# Edits to a minibinder against a Flavobacteriales protein

The target was a carboxypeptidase regulatory-like domain-containing protein from a Flavobacteriales bacterium.

Target sequence: MITTTGRTTLLVSTLLLLPCLLQAQKLVDHRDQATGWYVPVKVVVTTGGVAADKVDVQVYKENKLIHEIPSSKNKFTVNMDLENTYTLVVAKEGYRTKSVLVHTHVPDDQVEYPEYACALDLEPADRFTHSDPFYLDFPGAIVRWDERSQAFVPQLNYLADIQSKVAMLRAQMDIH

Starting binder sequence: MSSSSSSSEDFRERFDRAFERFKERLAAAFREADGPLSADEVMRIKTRLYTAFARDLFEEEER

Folding the sequences together gives this model.
Amino acid sequence: MITTTGRTTLLVSTLLLLPCLLQAQKLVDHRDQATGWYVPVKVVVTTGGVAADKVDVQVYKENKLIHEIPSSKNKFTVNMDLENTYTLVVAKEGYRTKSVLVHTHVPDDQVEYPEYACALDLEPADRFTHSDPFYLDFPGAIVRWDERSQAFVPQLNYLADIQSKVAMLRAQMDIH
Amino acid sequence: MSSSSSSSEDFRERFDRAFERFKERLAAAFREADGPLSADEVMRIKTRLYTAFARDLFEEEER
């Protein structure tokens, strides 16, 4: 639900007359009065290409845990405030935890932007029982606003580099 | 996004530098711990270091 445009109410809060504006906001969605613009991040989690149930979700804003959803469905939405860096952590018993870093900055005058569709496929953890897969804990993607496509997308150079390092690490561990 | 041109080779160098710095910071955080770190403490360290890594990688003078 897209309720308040927070910017307006915060700007003119001169003094004690805020109650009228706050009452209107309460009617819509009892939100914090400092609501800002946000990007909806729609997450779909799979295991081996099949919908994953009972996933554990943690959402960090900067480095503070702000949401924890145990045993979530395989699809869920995280509303991320603009101008922040979030870490989305998704785990499932028997699978390796994956994370995605989302940098929600948009140009100052941007008022419309698509939601971000975030697909995550989890891999079985048992392949790495005796390894220290340092790179595998690293974010699988860093999502940022791309002015050319006018959307939040995984930054392609980061994606290529991290996948290359992970692939080399796995090949080394699997052979040895 | 691109820093000026040179494309993926420049990015790869920035990636490698930021990645090595991340590894050093993580190792330092573990060495400075006075005992076992809880899962929550480890994750808070990692998220702070992920944020620093992204800053090192993307904000070297970029707006």
């Amino acid at each position: 639900m897209i309720t308040t445009t927070g910017r307006t109410t915060l700007l003119v809060s001169t003094l004690l007359l805020l109650p009228c504006l706050l009452q209107a906001q309460k009617l819509v969605d009892h939100r914090d009065q400092a609501t800002g613009w946000y990007v909806p991040v729609k997450v779909v989690v799979t295991t081996g290409g099949v919908a994953a149930d009972k996933v554990d979700v943690q959402v960090y804003k900067e480095n503070k845990l702000i949401h924890e959803i145990p045993s979530s469905k395989n699809k869920f939405t995280v509303n991320m405030d603009l101008e922040n860096t979030y870490t989305l952590v998704v785990a499932k018993e028997g699978y390796r935890t994956k994370s995605v870093l989302v940098h929600t900055h948009v140009p100052d005058d941007q008022v419309e932007y698509p939601e971000y569709a975030c697909a995550l496929d989890l891999e079985p953890a048992d392949r790495f029982t005796h390894s220290d897969p340092f790179y595998l804990d690293f974010p699988g993607a860093i999502v940022r606003w791309d002015e050319r496509s006018q959307a939040f997308v995984p930054q392609l150079n980061y994606l290529a580099d991290i996948q290359s390092k992970v692939a080399m690490l796995r090949a080394q561990m699997d052979i040895h | 996004m691109s820093s000026s041109s040179s494309s993926s080779e420049d990015f790869r160098e920035r990636f490698d530098r930021a990645f090595e710095r991340f590894k050093e910071r993580l190792a330092a955080a573990f060495r400075e711990a006075d005992g076992p770190l809880s899962a929550d403490e480890v994750m808070r360290i990692k998220t702070r270091l992920y944020t620093a890594f992204a800053r090192d990688l993307f904000e070297e003078e970029e707006r």

All structures and effects on binding were computed from predicted complexes rather than measured.

## Phe15Leu

Phe15, in the binder's first helix, lay against target Tyr158, Asp161 and Lys165. Predicted binding improved with leucine, and this design became the baseline. Leu15 kept the first two contacts, while binder Ala54 gained one with target Leu101. The smaller side chain may have let the helices settle differently.

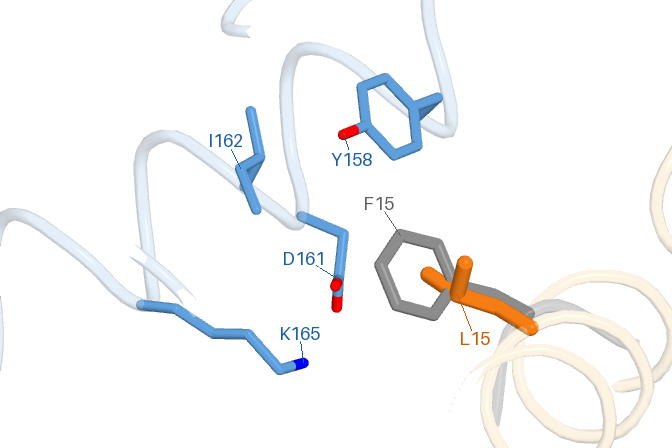
Phe15Leu near target Tyr158, Asp161 and Lys165, with the old side chain gray, the new one orange and target residues blue. Only one of the repeated predictions is pictured each time, with dashes for its possible hydrogen bonds; a bond that most other predictions lack is treated as absent in the text.

## Phe11Thr, Tyr50Val and Thr51Leu

Phe11 touched target Gln155, Asn157 and Tyr158. In the second helix, Tyr50 met target Phe138 and Pro139 and hydrogen-bonded to the Asp137 backbone, while Thr51 touched target Thr85. In a word, the prediction was worse. Thr11 retained only Asn157 and Val50 only Pro139, although Leu51 added target Glu62. Removing two aromatic rings probably cost too much packing.

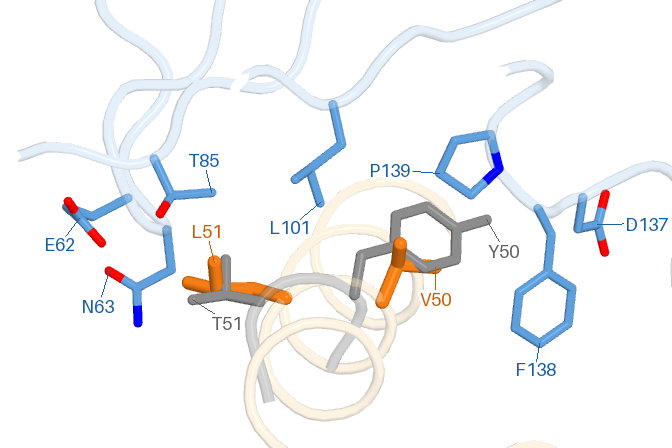
Tyr50Val and Thr51Leu near target Glu62, Thr85, Phe138 and Pro139.

## Thr51Asn

Thr51, resting on target Thr85, became asparagine. This design was predicted to match the baseline as a binder. Asn51 kept that contact and hydrogen-bonded to the target Glu62 backbone, perhaps only replacing bonds to water.

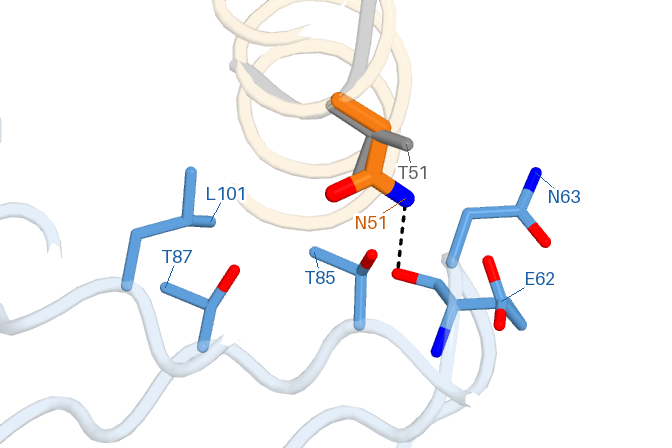
Thr51Asn near target Glu62 and Thr85.

## Phe19Ala, Arg44Tyr and Tyr50His

Phe19 lay against target Phe134, Tyr135 and Phe138, Arg44 grazed target Tyr60 and Leu65, and Tyr50 engaged target residues 137–139. With these edits, the binder was expected to be weaker than the baseline. Ala19 reached only Phe138, Tyr44 remained peripheral, and His50 kept the backbone hydrogen bond but lost Phe138. Poorer coverage of the target's aromatic patch was a plausible cause.

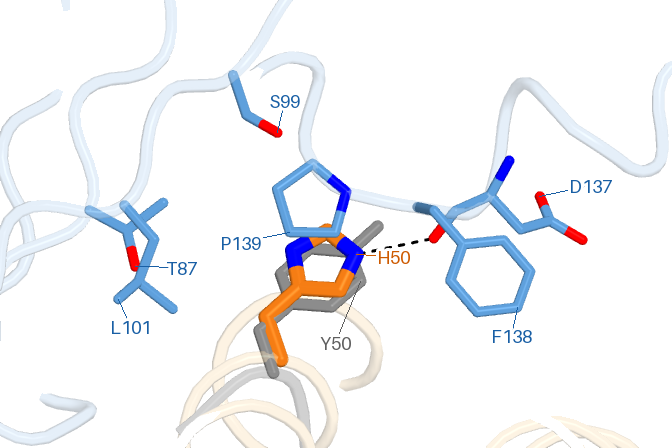
Tyr50His near target Asp137, Phe138 and Pro139.

## Phe58Leu

Phe58, late in the second helix, contacted target Ile142, Arg144 and Gln155. Modelled binding was essentially unchanged with leucine. Leu58 exchanged Gln155 for target His103, suggesting that an aliphatic side chain could serve here as well as a ring.

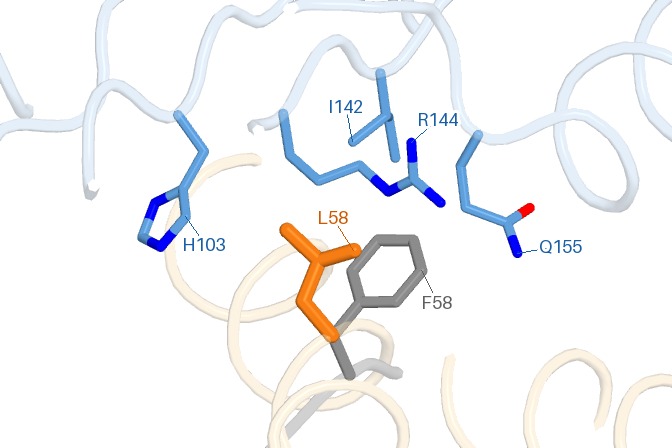
Phe58Leu near target His103, Ile142, Arg144 and Gln155.

## Lys23Gln, Met43Phe and Phe53Leu

Lys23 touched target Phe134, Met43 met target Tyr60 and Val89, and Phe53 bridged target Phe138, Ile142 and Tyr158. The computed verdict was far worse. The binder could not be placed reliably, so no contacts were available to explain the loss or assign it to one edit.

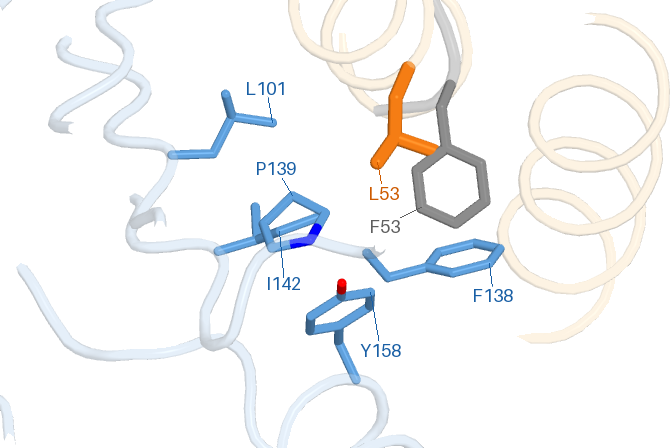
Phe53Leu near target Phe138, Ile142 and Tyr158.

## Arg12Gln and Tyr50Trp

Arg12 only brushed target Asp161, while Tyr50 met target Phe138 and Pro139 and bonded to the Asp137 backbone. This design was predicted to outperform the baseline and replaced it. Gln12 hydrogen-bonded to Asp161. Trp50 gave up the backbone bond but spread across target Thr87, Ser99, Asp137, Phe138 and Pro139. The larger indole plausibly filled the space between the target's strands and loop, although the two edits were not separated here.

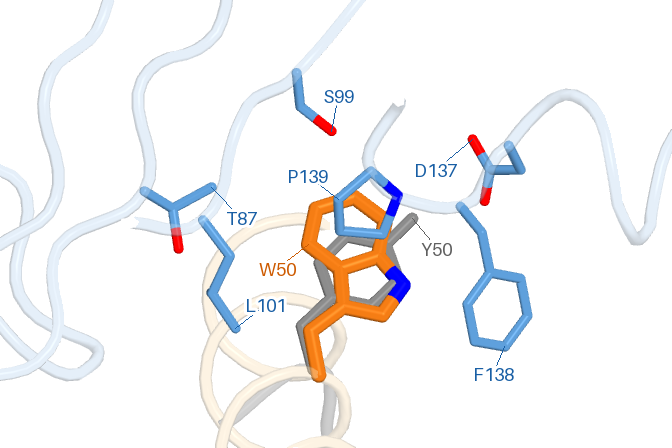
Tyr50Trp near target Thr87, Ser99, Asp137, Phe138 and Pro139.

## Trp50Tyr

Trp50, spanning that strand and loop surface, was returned to tyrosine while Gln12 stayed. The result was a weaker predicted binder than the baseline. Tyr50 recovered the hydrogen bond to the target Asp137 backbone but no longer reached target Thr87 or Ser99. This isolated a benefit of tryptophan, whose broader packing apparently outweighed the bond.

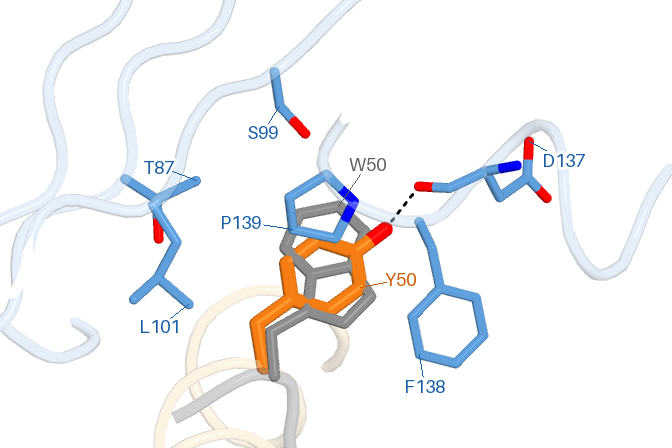
Trp50Tyr near target Thr87, Ser99 and Asp137.

## Ala54Ile

Ala54, in the second helix, made only glancing contact with target Leu101 and Ile142. Isoleucine impaired predicted binding. Ile54 packed against both residues, but binder Thr51 lost target Thr85. The bulky, branched side chain may have displaced the helix, though the contacts did not establish this.

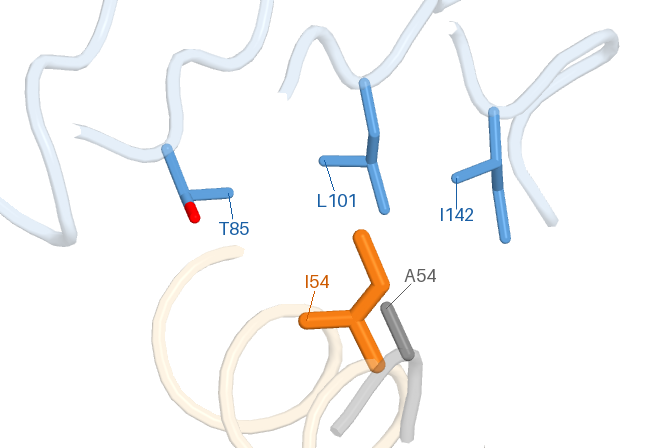
Ala54Ile near target Thr85, Leu101 and Ile142.

## Thr47Val, Thr51Gly and Phe53Leu

Thr47 contacted target Tyr60, Asn63 and Thr87, Thr51 touched target Thr85, and Phe53 met target Phe138, Ile142 and Tyr158. Overall, the computed effect was neutral. Val47 lost Asn63, Gly51 hardly reached the target, and Leu53 kept only Phe138. Binder Trp50 may have compensated by gaining target Leu101 and a hydrogen bond to the Asp137 backbone. Leucine at 53 was thus tolerated in at least one setting.

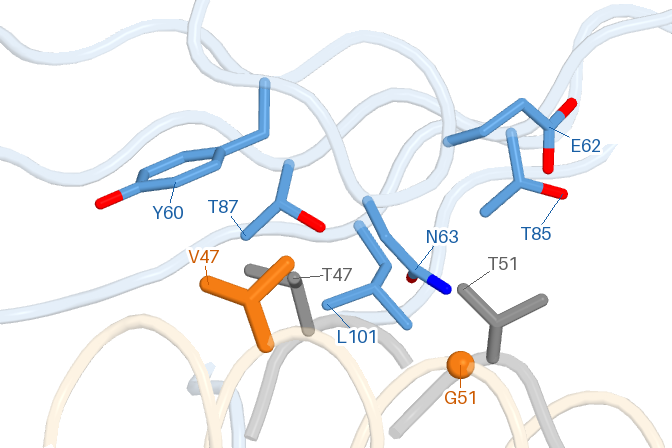
Thr47Val and Thr51Gly near target Tyr60, Asn63, Thr85 and Thr87.

## Phe22Tyr, Thr47Val and Phe58Tyr

Phe22 lay against target Phe134 and Phe138, Thr47 against target Tyr60, Asn63 and Thr87, and Phe58 against target Ile142, Arg144 and Gln155. The design surpassed the baseline in predicted binding, and all three edits were carried forward. Each new residue kept its predecessor's partners. Binder Trp50 gained target Leu101, and binder Thr51 traded target Thr85 for a hydrogen bond to Asn63. These conservative changes may have refined the fit, but none could be credited individually.

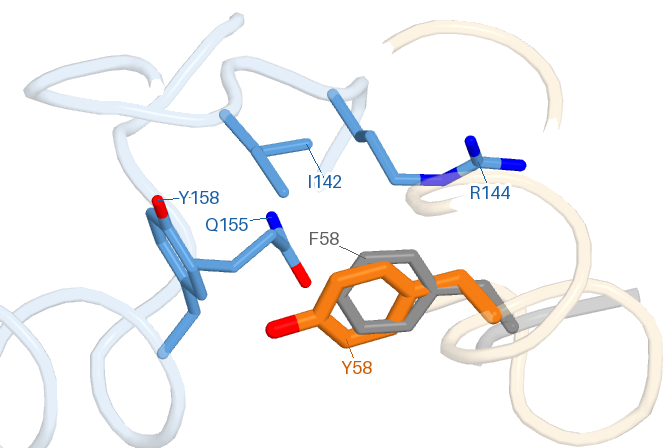
Phe58Tyr near target Ile142, Arg144 and Gln155.

## Ser3Ile, Phe19Arg and Phe30Ile

Ser3 and Phe30 had no persistent target contacts, whereas Phe19 met target Phe134, Tyr135 and Phe138. The edited binder was computed to be no different from the baseline. Neither isoleucine engaged the target. Arg19 kept all three aromatic partners and formed a salt bridge with target Asp161, but repulsion from nearby target Lys165 may have offset it.

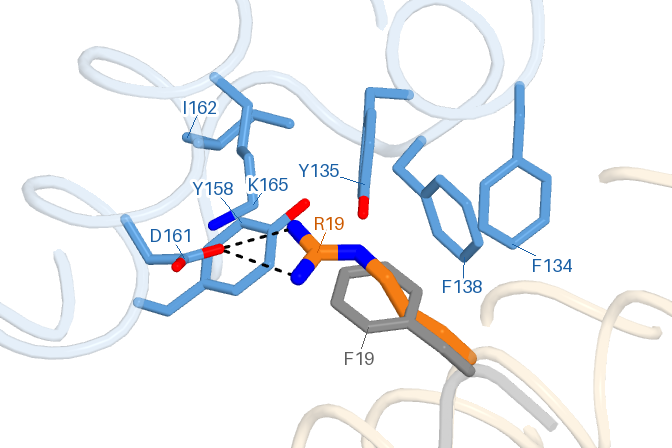
Phe19Arg near target Phe134, Tyr135, Phe138, Asp161 and Lys165.

## Gly35Arg and Leu57Ile

Gly35 sat in a binder loop without lasting target contact, and Leu57 skimmed target Ile142 and Tyr158. Predicted binding held level. Arg35 found no partner and Ile57 only grazed Tyr158, consistent with both positions contributing little directly.

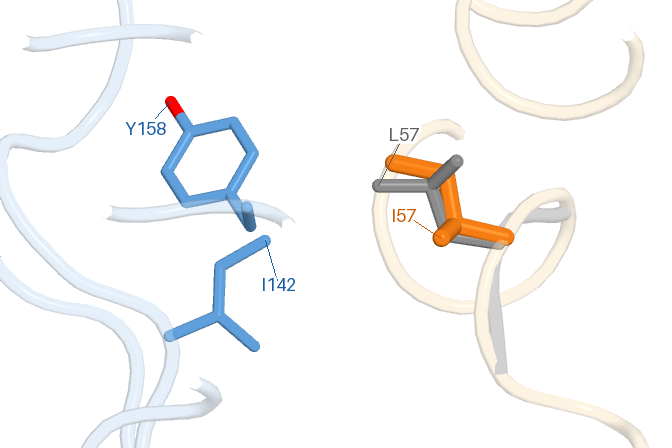
Leu57Ile near target Ile142 and Tyr158.

## Phe11Val, Phe53Val and Arg63Gln

Phe11 contacted target Asn157 and Tyr158, Phe53 met target Phe138, Ile142 and Tyr158, and the binder's terminal Arg63 had no regular partner. In short, the prediction was much worse. Val11 merely brushed target Asp161, Val53 retained only Phe138, and Gln63 stayed unengaged. Both rings had covered target Tyr158, so their joint removal was the likely cause.

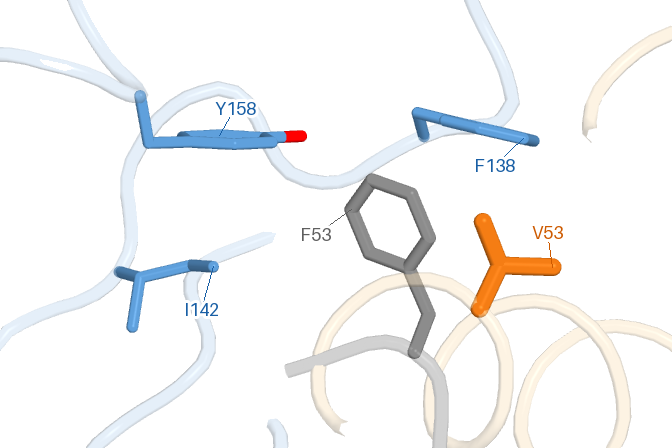
Phe53Val near target Phe138, Ile142 and Tyr158.

## Phe19Arg, Arg21Ala and Arg55Asp

Phe19 rested on target Phe134, Tyr135 and Phe138, while Arg21 and Arg55 made no consistent target contact. This design was expected to equal the baseline. Arg19 again kept the aromatic contacts and paired with target Asp161 near Lys165. Ala21 and Asp55 remained outside the interface, where charge seemed to matter little.

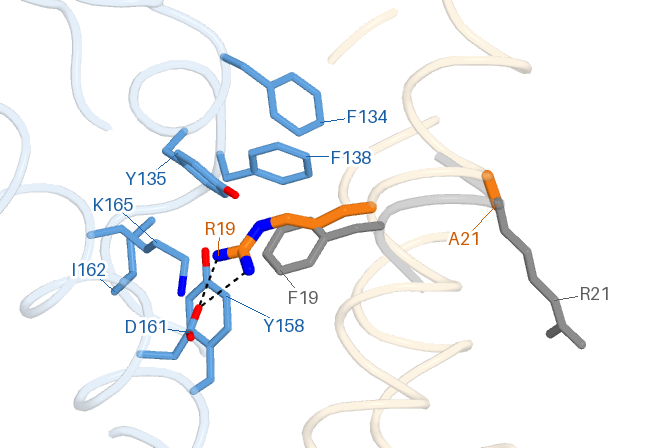
Phe19Arg and Arg21Ala, with target Phe134, Tyr135, Phe138, Asp161 and Lys165.

## Thr51Asn

Thr51, now hydrogen-bonded to target Asn63, became asparagine. The binder was predicted to be neither stronger nor weaker than the baseline. Asn51 kept that bond and added one to the target Glu62 backbone, while binder Val47 lost Asn63. As before, extra polar contact here appeared to bring no net gain.

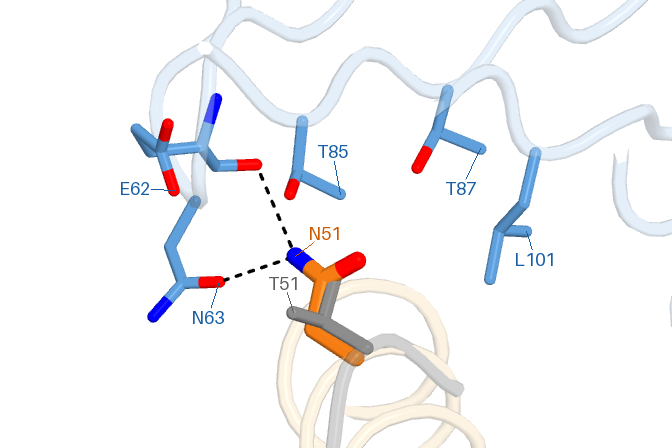
Thr51Asn near target Glu62 and Asn63.

## Phe19Arg

Phe19, against target Phe134, Tyr135 and Phe138, was the only residue changed. Computed binding was unaltered. Arg19 preserved these contacts and formed the salt bridge to target Asp161 close to Lys165, while binder Tyr22 lost Phe134. Arginine's long chain and flat guanidinium group could apparently stand in for the ring, with the electrostatic effects perhaps cancelling.

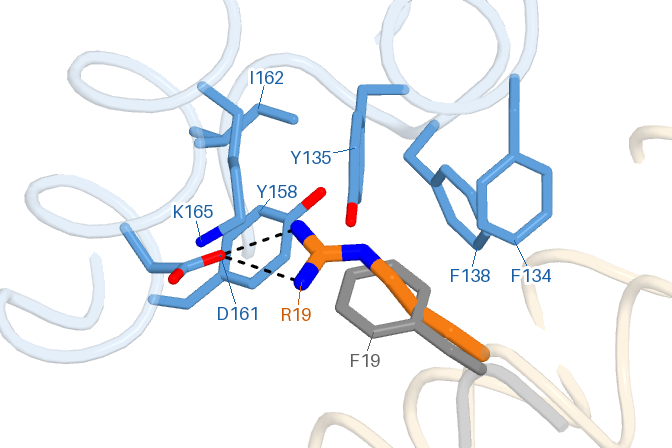
Phe19Arg near target Phe134, Tyr135, Phe138, Asp161 and Lys165.

## Final design

The best design carried Arg12Gln, Phe15Leu, Phe22Tyr, Thr47Val, Tyr50Trp and Phe58Tyr. Its interface was modelled with confidence, and its predicted binding was far better than that of the starting binder.

Final binder sequence: MSSSSSSSEDFQERLDRAFERYKERLAAAFREADGPLSADEVMRIKVRLWTAFARDLYEEEER

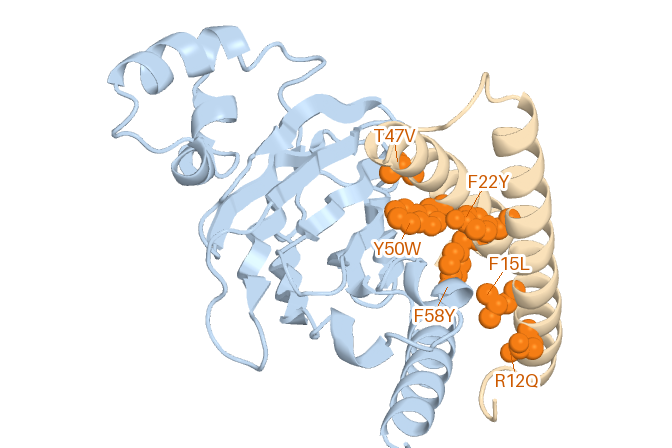
The final complex, with the target pale blue, the binder pale orange and side chains that differ from the start shown as orange spheres.

## What the target wants from a binder

The predictions favored broad, mostly hydrophobic packing from both helices. The clearest preferences were tryptophan over tyrosine at binder position 50, reaching target Thr87, Ser99, Leu101 and Pro139, and leucine over phenylalanine at 15, beside target Asp161.

Phenylalanines at binder positions 11 and 53 covered target Tyr158 and were best retained, although Leu53 was tolerated once. The target patch of Phe134, Tyr135 and Phe138 suited a large side chain at 19, either phenylalanine or arginine, with support from binder Tyr22 and Lys23. Binder Met43 and Val47 covered target Tyr60, binder Lys46 paired with target Asp137, and binder Tyr58 met target Ile142 and Arg144, where leucine had served as well as phenylalanine.

The predictions argued against enlarging Ala54 to isoleucine and against shrinking several interface aromatics together. The combination of Lys23Gln, Met43Phe and Phe53Leu was also strongly disfavored. An extra hydrogen bond at 51, a salt bridge at 19 and edits away from the interface offered no predicted advantage.